# Design review: a minibinder for a DUF3303 protein

## The starting interface

The target is a DUF3303 domain-containing protein from Rhodospirillales, and the starting design is an 80-residue minibinder. All structures and binding effects described here are predicted by computation, not measured in a laboratory.

Target: MKNYIATHSFFSEKLKADCFEAIGSMSEGEIASSMTGERAICQMTWHDGGIGMEMVCWWKAESPDAIIDQLGDMNSFFTTESKELDQTIDFNAMRG

Starting design: SELSERELIELFVAAARGDEDAAGELGRSLWRRWRARHGSRAAYDLVKRVNELIREAAEGSGPEEIRRIAEEVIREALSQ

Computed backbone of the complex, before any changes:
């Protein structure tokens, strides 16, 4: 598994709202399961509460295509541009 | 209950005229159908392209041109 930063760009304000409504209707377990697969596992998602048109995710995945496959129906709301980052500095681990 | 060619074309036309619910239904329908038949990359590329064309059509195309674009895109996709 490699580390990816994925940037999601919503197609429109309405689809952004629909996406947040869909996620808001799911339990925490459902959300986690939908973002967990054999080839791609989302670690974190950062968003601004719907103010802007982007969300950023950290994935551990085999490839950008594995991320797209795992996102499933979410691909109807936004594009996904993934960048592999192969070096990590973990300041929390450094703090102990 | 897959949508017919005619139904997909009408969703595109409605979306290009500003019906965002139609845009959402179209995108979900294309994503699910093409993912099952052609894989996630093909489905992703199609949905992205369709949303781009809807936006372009909404900006400057009349009803006849919108329908022509919809027919070309949907028929081409279904012929794969």
């Amino acid at each position: 598994m490699k580390n990816y930063i994925a940037t999601h760009s919503f197609f429109s304000e309405k689809l952004k709202a629909d996406c947040f409504e869909a996620i808001g209707s799911m339990s925490e377990g459902e959300i986690a399961s939908s973002m967990t697969g054999e080839r791609a596992i989302c670690q974190m998602t950062w968003h601004d509460g719907g103010i802007g048109m982007e969300m950023v995710c950290w994935w551990k995945a085999e490839s950008p295509d594995a991320i797209i496959d795992q996102l499933g129906d979410m691909n109807s709301f936004f594009t996904t541009e993934s960048k592999e980052l192969d070096q990590t500095i973990d300041f929390n681990a450094m703090r102990g | 209950s897959e949508l017919s060619e005619r139904e997909l074309i009408e969703l595109f036309v409605a979306a290009a005229r500003g019906d965002e619910d139609a845009a959402g239904e179209l995108g979900r329908s294309l994503w699910r159908r093409w993912r099952a038949r052609h894989g996630s990359r093909a489905a992703y590329d199609l949905v992205k392209r369709v949303n781009e064309l809807i936006r372009e059509a909404a900006e400057g195309s009349g009803p006849e041109e919108i329908r022509r674009i919809a027919e070309e895109v949907i028929r081409e996709a279904l012929s794969q």

The binder docks through its second and third helices. On helix 2, Glu20 and Asp21 meet the target's Lys14, Trp31 lies across the target's Gly72 loop, and Arg32 and Arg35 pair with target aspartates. Helix 3 runs from the target's Asp65 and Asp69, past its strand at Thr79, to its Phe11. Each variant mutates the binder's parent sequence, the best design up to that point.

## The Phe11 patch and the Lys14 edge

The first mutation is valine 47 to tryptophan, on helix 3, where valine rests against the target's Phe11. Placed in the parent sequence, it is predicted to shift binding very unfavorably. No reliable pose emerges, perhaps because the large indole cannot fit where valine does.

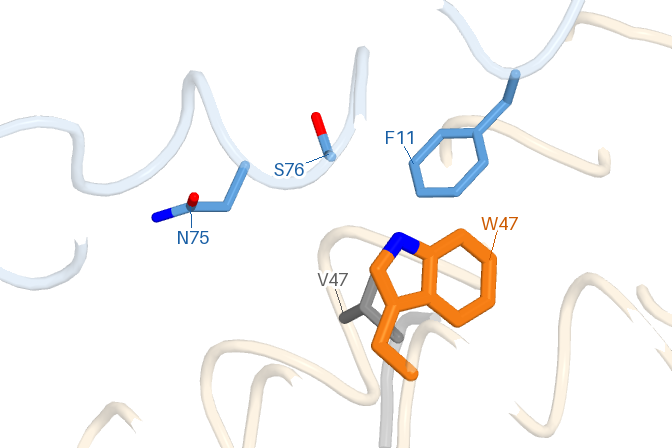
Valine 47 to tryptophan near the target's Phe11, with the old side chain gray, the new one orange and target residues blue. Only one of the repeated predictions is pictured each time, with dashes for its possible hydrogen bonds; the description keeps to bonds found in a majority of the models.

Glutamate 20 to glutamine changes a helix 2 residue that packs against the target's Lys14 and hydrogen-bonds to its backbone. This variant is expected to bind more weakly than the parent. Its placement is uncertain, but since the two side chains are similar in size, the lost negative charge may matter beside the lysine.

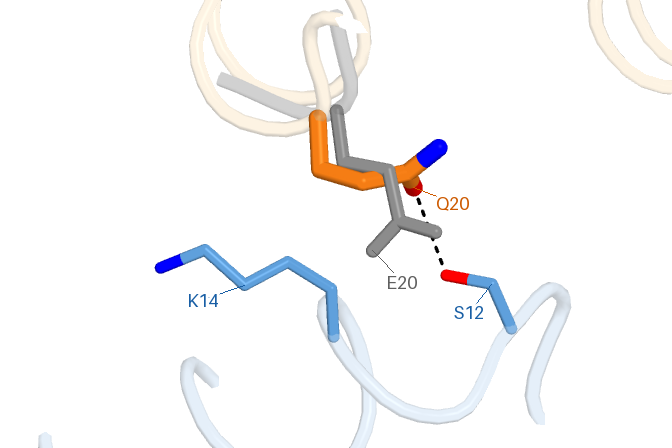
Glutamate 20 to glutamine beside the target's Ser12 and Lys14.

Glutamate 20 to aspartate comes with glycine 24 to asparagine and glycine 27 to leucine. The glutamate contacts the target's Lys14, while these helix 2 glycines graze its Leu15 and Ser76, respectively. Given all three, the binder is predicted to bind worse. The model finds no dependable arrangement. Aspartate keeps the charge but shortens the reach, and either new side chain at the glycines could crowd the target.

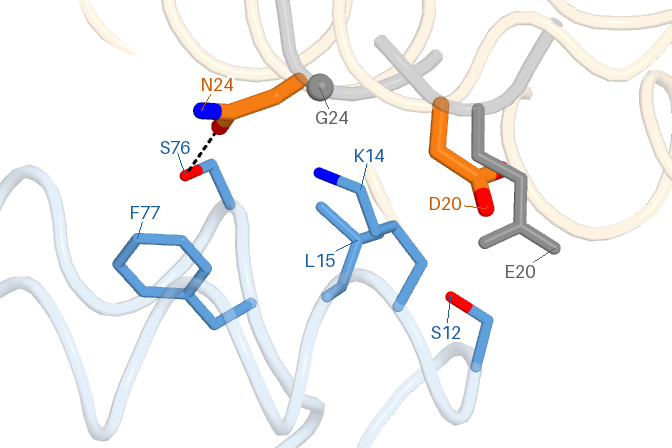
Glutamate 20 to aspartate and glycine 24 to asparagine near the target's Lys14, Leu15 and Ser76.

On helix 3, serine 40 to asparagine, valine 47 to serine and lysine 48 to arginine replace residues that hydrogen-bond to the target's Asp69, touch its Phe11 and lie on its Thr79, respectively. Versus the parent, the combination is predicted to bind far worse. The docking is unresolved. Losing the nonpolar valine is one possible cause, though it cannot be separated from the others.

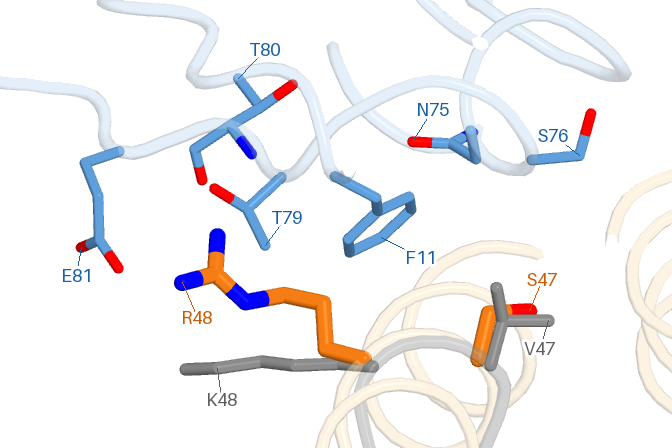
Lysine 48 to arginine and valine 47 to serine, laid onto the parent's pose near the target's Phe11, Thr79 and Glu81.

## The Gly72 loop and the neighboring strand

Tryptophan 31 to tyrosine alters the helix 2 ring that covers the target's Ile68, Gly72, Asp73 and Asn75 and hydrogen-bonds to the Gly72 backbone. In the parent sequence, it shifts predicted binding sharply for the worse. No trustworthy complex results; the smaller ring may cover too little with these neighbors around it.

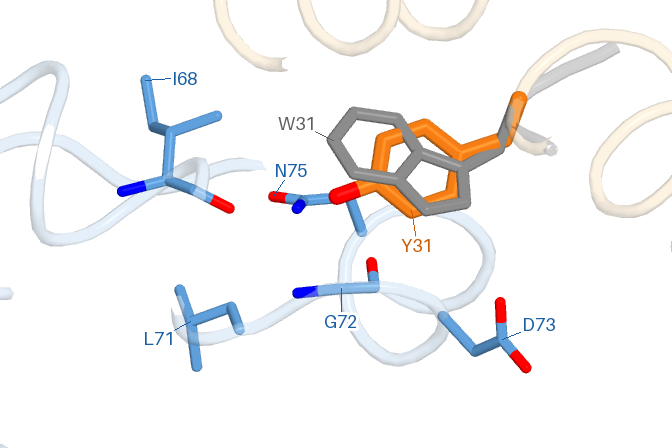
Tryptophan 31 to tyrosine, laid onto the parent's pose near the target's Ile68, Gly72, Asp73 and Asn75.

Lysine 48 to leucine replaces a side chain lying on the target's Thr79. The variant is predicted to show much weaker binding than the parent. Its contacts cannot be assigned, but a shorter, uncharged residue may be a poor match for a strand that also carries the target's Glu81.

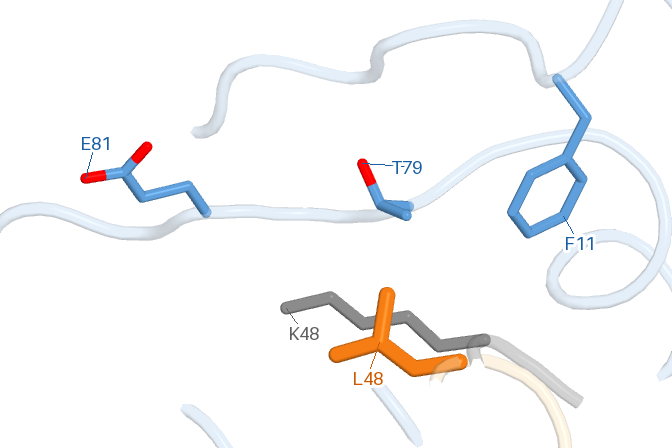
Lysine 48 to leucine near the target's Phe11, Thr79 and Glu81.

Glutamate 20 to glutamine now accompanies arginine 41 to isoleucine and tyrosine 44 to tryptophan. Glu20 touches the target's Lys14, Arg41 forms a salt bridge with its Asp65, and Tyr44 packs on its Ile68 and Thr79 while hydrogen-bonding to the Thr80 backbone. With these mutations, the binder is expected to bind much worse. The pose is unsettled, and either the lost charges or the larger ring could be responsible.

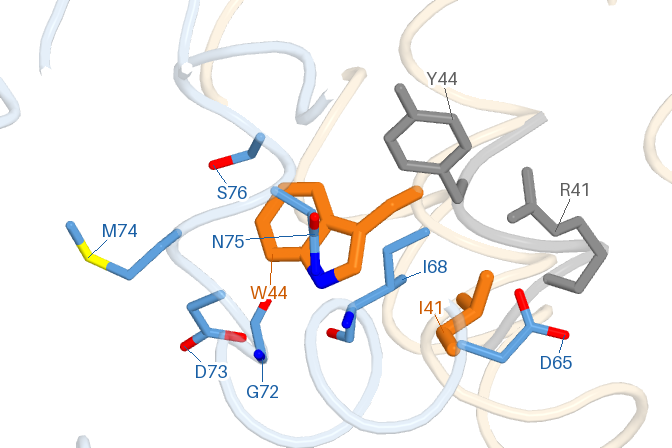
Tyrosine 44 to tryptophan and arginine 41 to isoleucine, laid onto the parent's pose near the target's Asp65 and Ile68.

Tryptophan 31 to alanine, serine 40 to arginine and lysine 48 to leucine change the residues facing the target's Gly72 loop, Asp69 and Thr79. Against the parent, this set is computed to bind far worse. No credible binding mode appears. Alanine removes the whole ring, although the leucine is already costly alone.

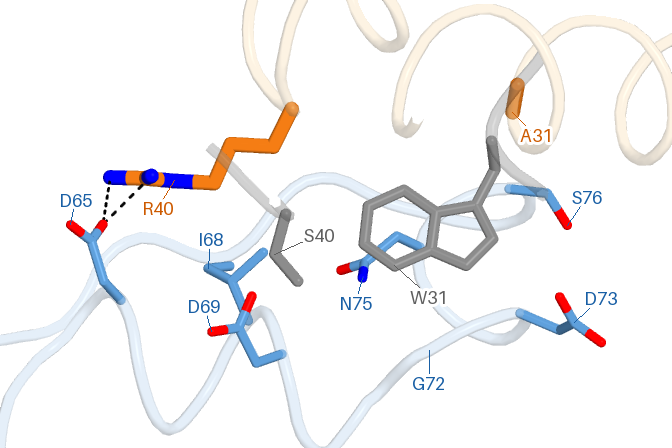
Tryptophan 31 to alanine and serine 40 to arginine near the target's Asp69, Gly72 and Asp73.

Tyrosine 44 to histidine changes the helix 3 ring that touches the target's Ile68, Thr79 and Thr80 backbone. Placed in the parent sequence, it is predicted to shift binding very favorably, and this variant becomes the parent. Histidine keeps the same packing and backbone hydrogen bond, while the binder's Arg35 loses its salt bridge and hydrogen bond to the target's Asp69. These contacts do not explain the gain; a compact polar ring may simply sit more comfortably against the strand.

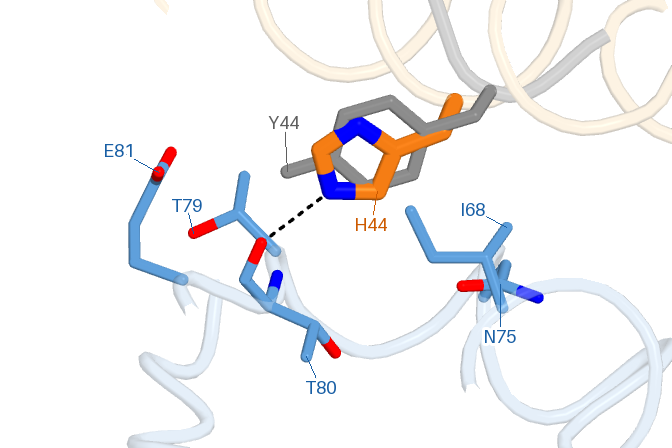
Tyrosine 44 to histidine beside the target's Ile68, Thr79 and Thr80.

Glutamate 20 to valine, histidine 44 to glutamine and lysine 48 to glutamate come next. Glu20 packs against the target's Lys14, His44 meets its Ile68 and strand, and Lys48 now pairs with its Glu81 as well as touching Thr79. The variant is expected to bind far more weakly than the parent. It has no well-defined pose. Repulsion between the new glutamate and the target's Glu81 is one plausible contributor.

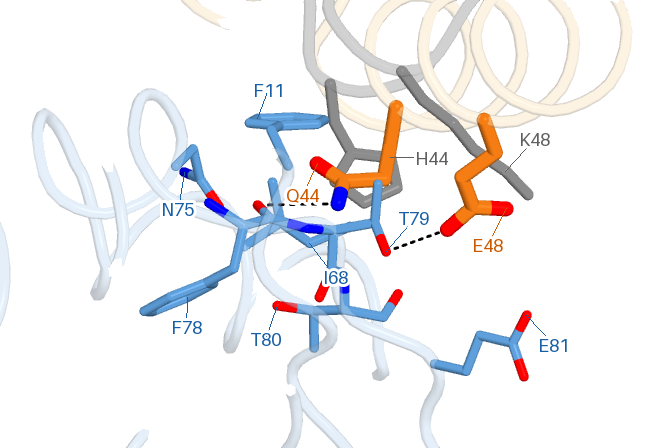
Histidine 44 to glutamine and lysine 48 to glutamate near the target's Thr79, Thr80 and Glu81.

Valine 47 to tryptophan returns in the His44 parent, where valine still touches the target's Phe11. If the binder is given this mutation, it is predicted to bind much worse. Its position is again indeterminate, consistent with limited room here.

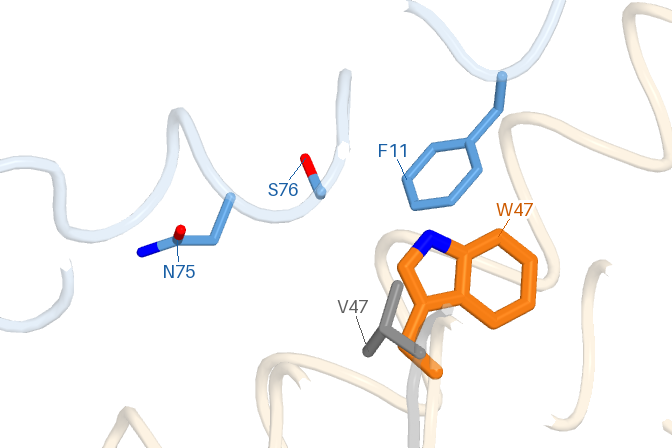
Valine 47 to tryptophan near the target's Phe11, Asn75 and Ser76.

## Helix 2 along Asp73 and Ser76

Arginine 28 to glutamate reverses the charge of a residue resting on the target's Ser76. Versus the parent, it is predicted to bind far worse. Glutamate only brushes Ser76. The binder's Asp21 gains packing on the target's Lys14, but Trp31 loses its Ile68 contact and Gly72 hydrogen bond, and Arg32 loses its salt bridge to Asp73. An added negative charge near the target's Asp73 may unsettle this stretch.

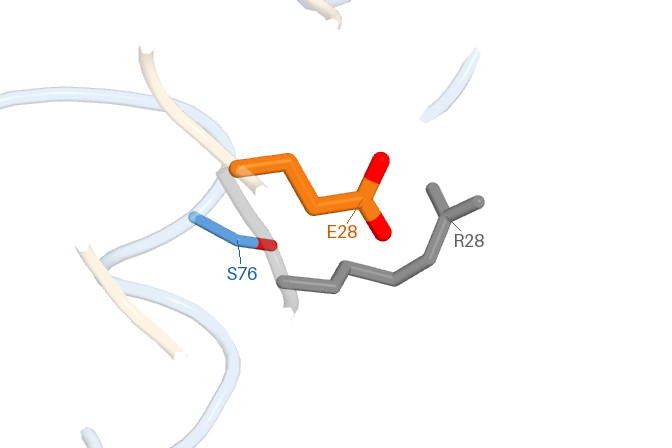
Arginine 28 to glutamate beside the target's Ser76.

Glutamate 20 to glutamine and tryptophan 31 to tyrosine are combined with arginine 37 to lysine. Glu20 touches the target's Lys14, Trp31 covers its Gly72 loop and now also hydrogen-bonds to Asp73, and Arg37, on helix 2, has no lasting target contact. In the parent sequence, the trio is expected to shift binding very unfavorably. No convincing pose forms. The first two mutations each fared poorly in the starting design, so the lysine need not be responsible.

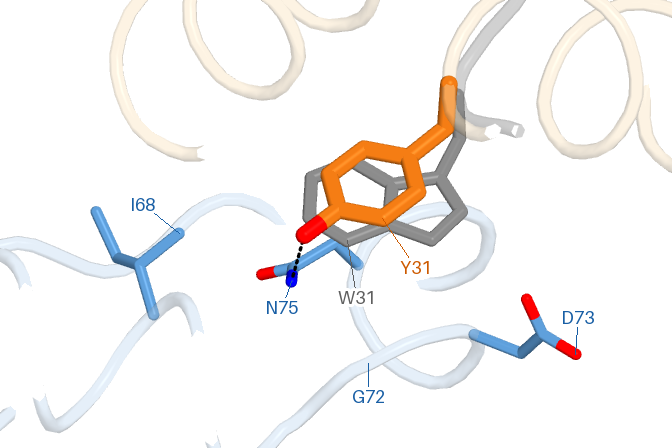
Tryptophan 31 to tyrosine near the target's Ile68, Gly72, Asp73 and Asn75.

Tryptophan 31 to tyrosine is then made alone, replacing the same ring over the target's Gly72 loop. This variant is predicted to show weaker binding than the parent. Tyrosine keeps the Gly72 hydrogen bond and packs on the target's Gly72, Asp73 and Asn75. It trades the Asp73 hydrogen bond for one to Asn75 and no longer reaches Ile68, which may account for the cost.

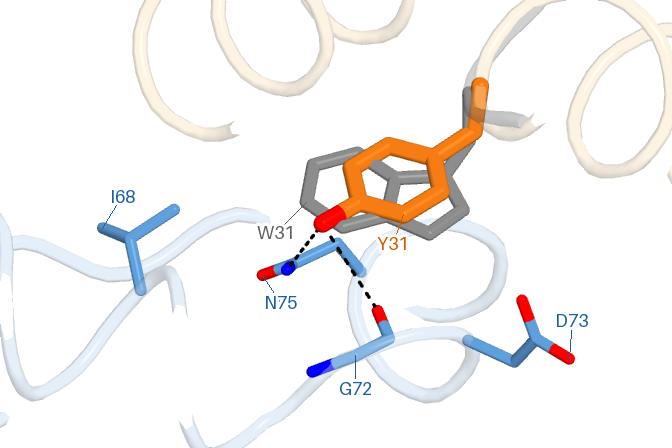
Tryptophan 31 to tyrosine by the target's Gly72, Asp73 and Asn75.

Arginine 28 to leucine and asparagine 51 to histidine now join tryptophan 31 to tyrosine. Arg28 touches the target's Ser76, Asn51 on helix 3 touches its Phe11, and Trp31 covers its Gly72 loop. Given all three, the binder is expected to bind much better, and the variant becomes the parent. Leu28 packs on the target's Asp73 as well as Ser76, His51 keeps the Phe11 contact, and the binder's Arg35 gains a salt bridge to Asp73. Tyr31 makes the same contacts as it does alone, so the gain appears to need one or both companions. Leucine may supply packing beside the smaller ring, and histidine may suit the aromatic Phe11, but neither is tested separately.

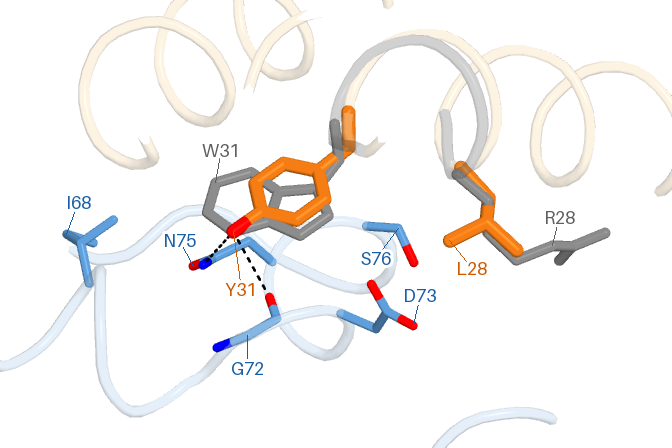
Tryptophan 31 to tyrosine and arginine 28 to leucine near the target's Gly72, Asp73, Asn75 and Ser76.

Glutamate 20 to glutamine, arginine 37 to lysine and valine 47 to tryptophan enter this parent together. Glu20 packs and hydrogen-bonds at the target's Lys14, Arg37 has no stable partner, and Val47 touches the target's Phe11. Versus the parent, they are predicted to bind far worse. The complex cannot be placed reliably, echoing the earlier glutamine and tryptophan variants.

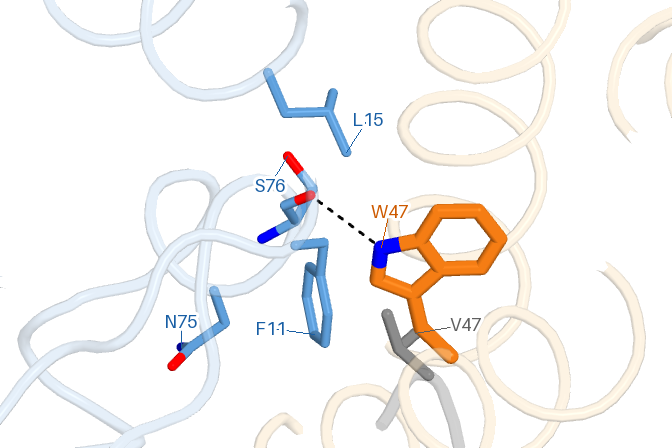
Valine 47 to tryptophan near the target's Phe11, Leu15 and Ser76.

## The complete interface

The best design carries Leu28, Tyr31, His44 and His51. It has a confidently modelled interface and is predicted to bind far better than the start.

Final design: SELSERELIELFVAAARGDEDAAGELGLSLYRRWRARHGSRAAHDLVKRVHELIREAAEGSGPEEIRRIAEEVIREALSQ

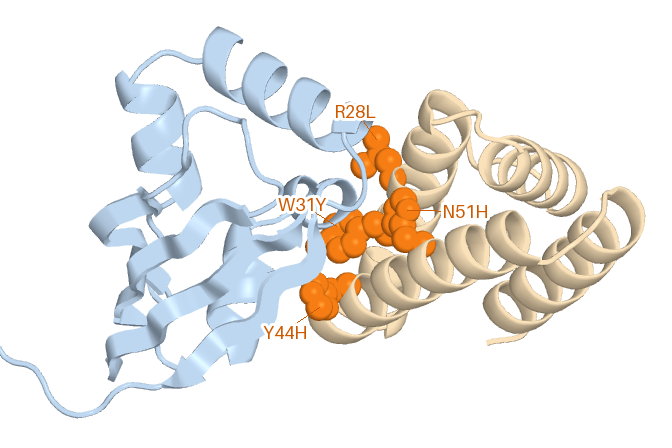
The final complex, with the target pale blue, the binder pale orange and side chains that differ from the start as orange spheres.

## What the target wants

Along the target's strand, the predictions favor histidine at binder position 44, the only gain traced to a single mutation. In the final model it packs on the target's Ile68 and hydrogen-bonds to Thr79 and the Thr80 backbone. Beside it, they favor Lys48 facing the target's Glu81 and a compact nonpolar Val47 against its Phe11.

Over the target's Gly72 loop, they favor an aromatic hydrogen-bond donor at binder position 31: tryptophan with the original neighbors, or tyrosine when Leu28 and His51 accompany it.

The favored design also matches the target's charges. Binder Glu20 and Asp21 face its Lys14, Arg32 and Arg35 pair with its Asp73, and Arg41 pairs with its Asp65, while Ser40 hydrogen-bonds to its Asp69. Of these binder positions, only 20 is tested alone.

The predictions argue against glutamine at binder position 20, glutamate at 28, tryptophan at 47, leucine at 48, and tyrosine at 31 by itself.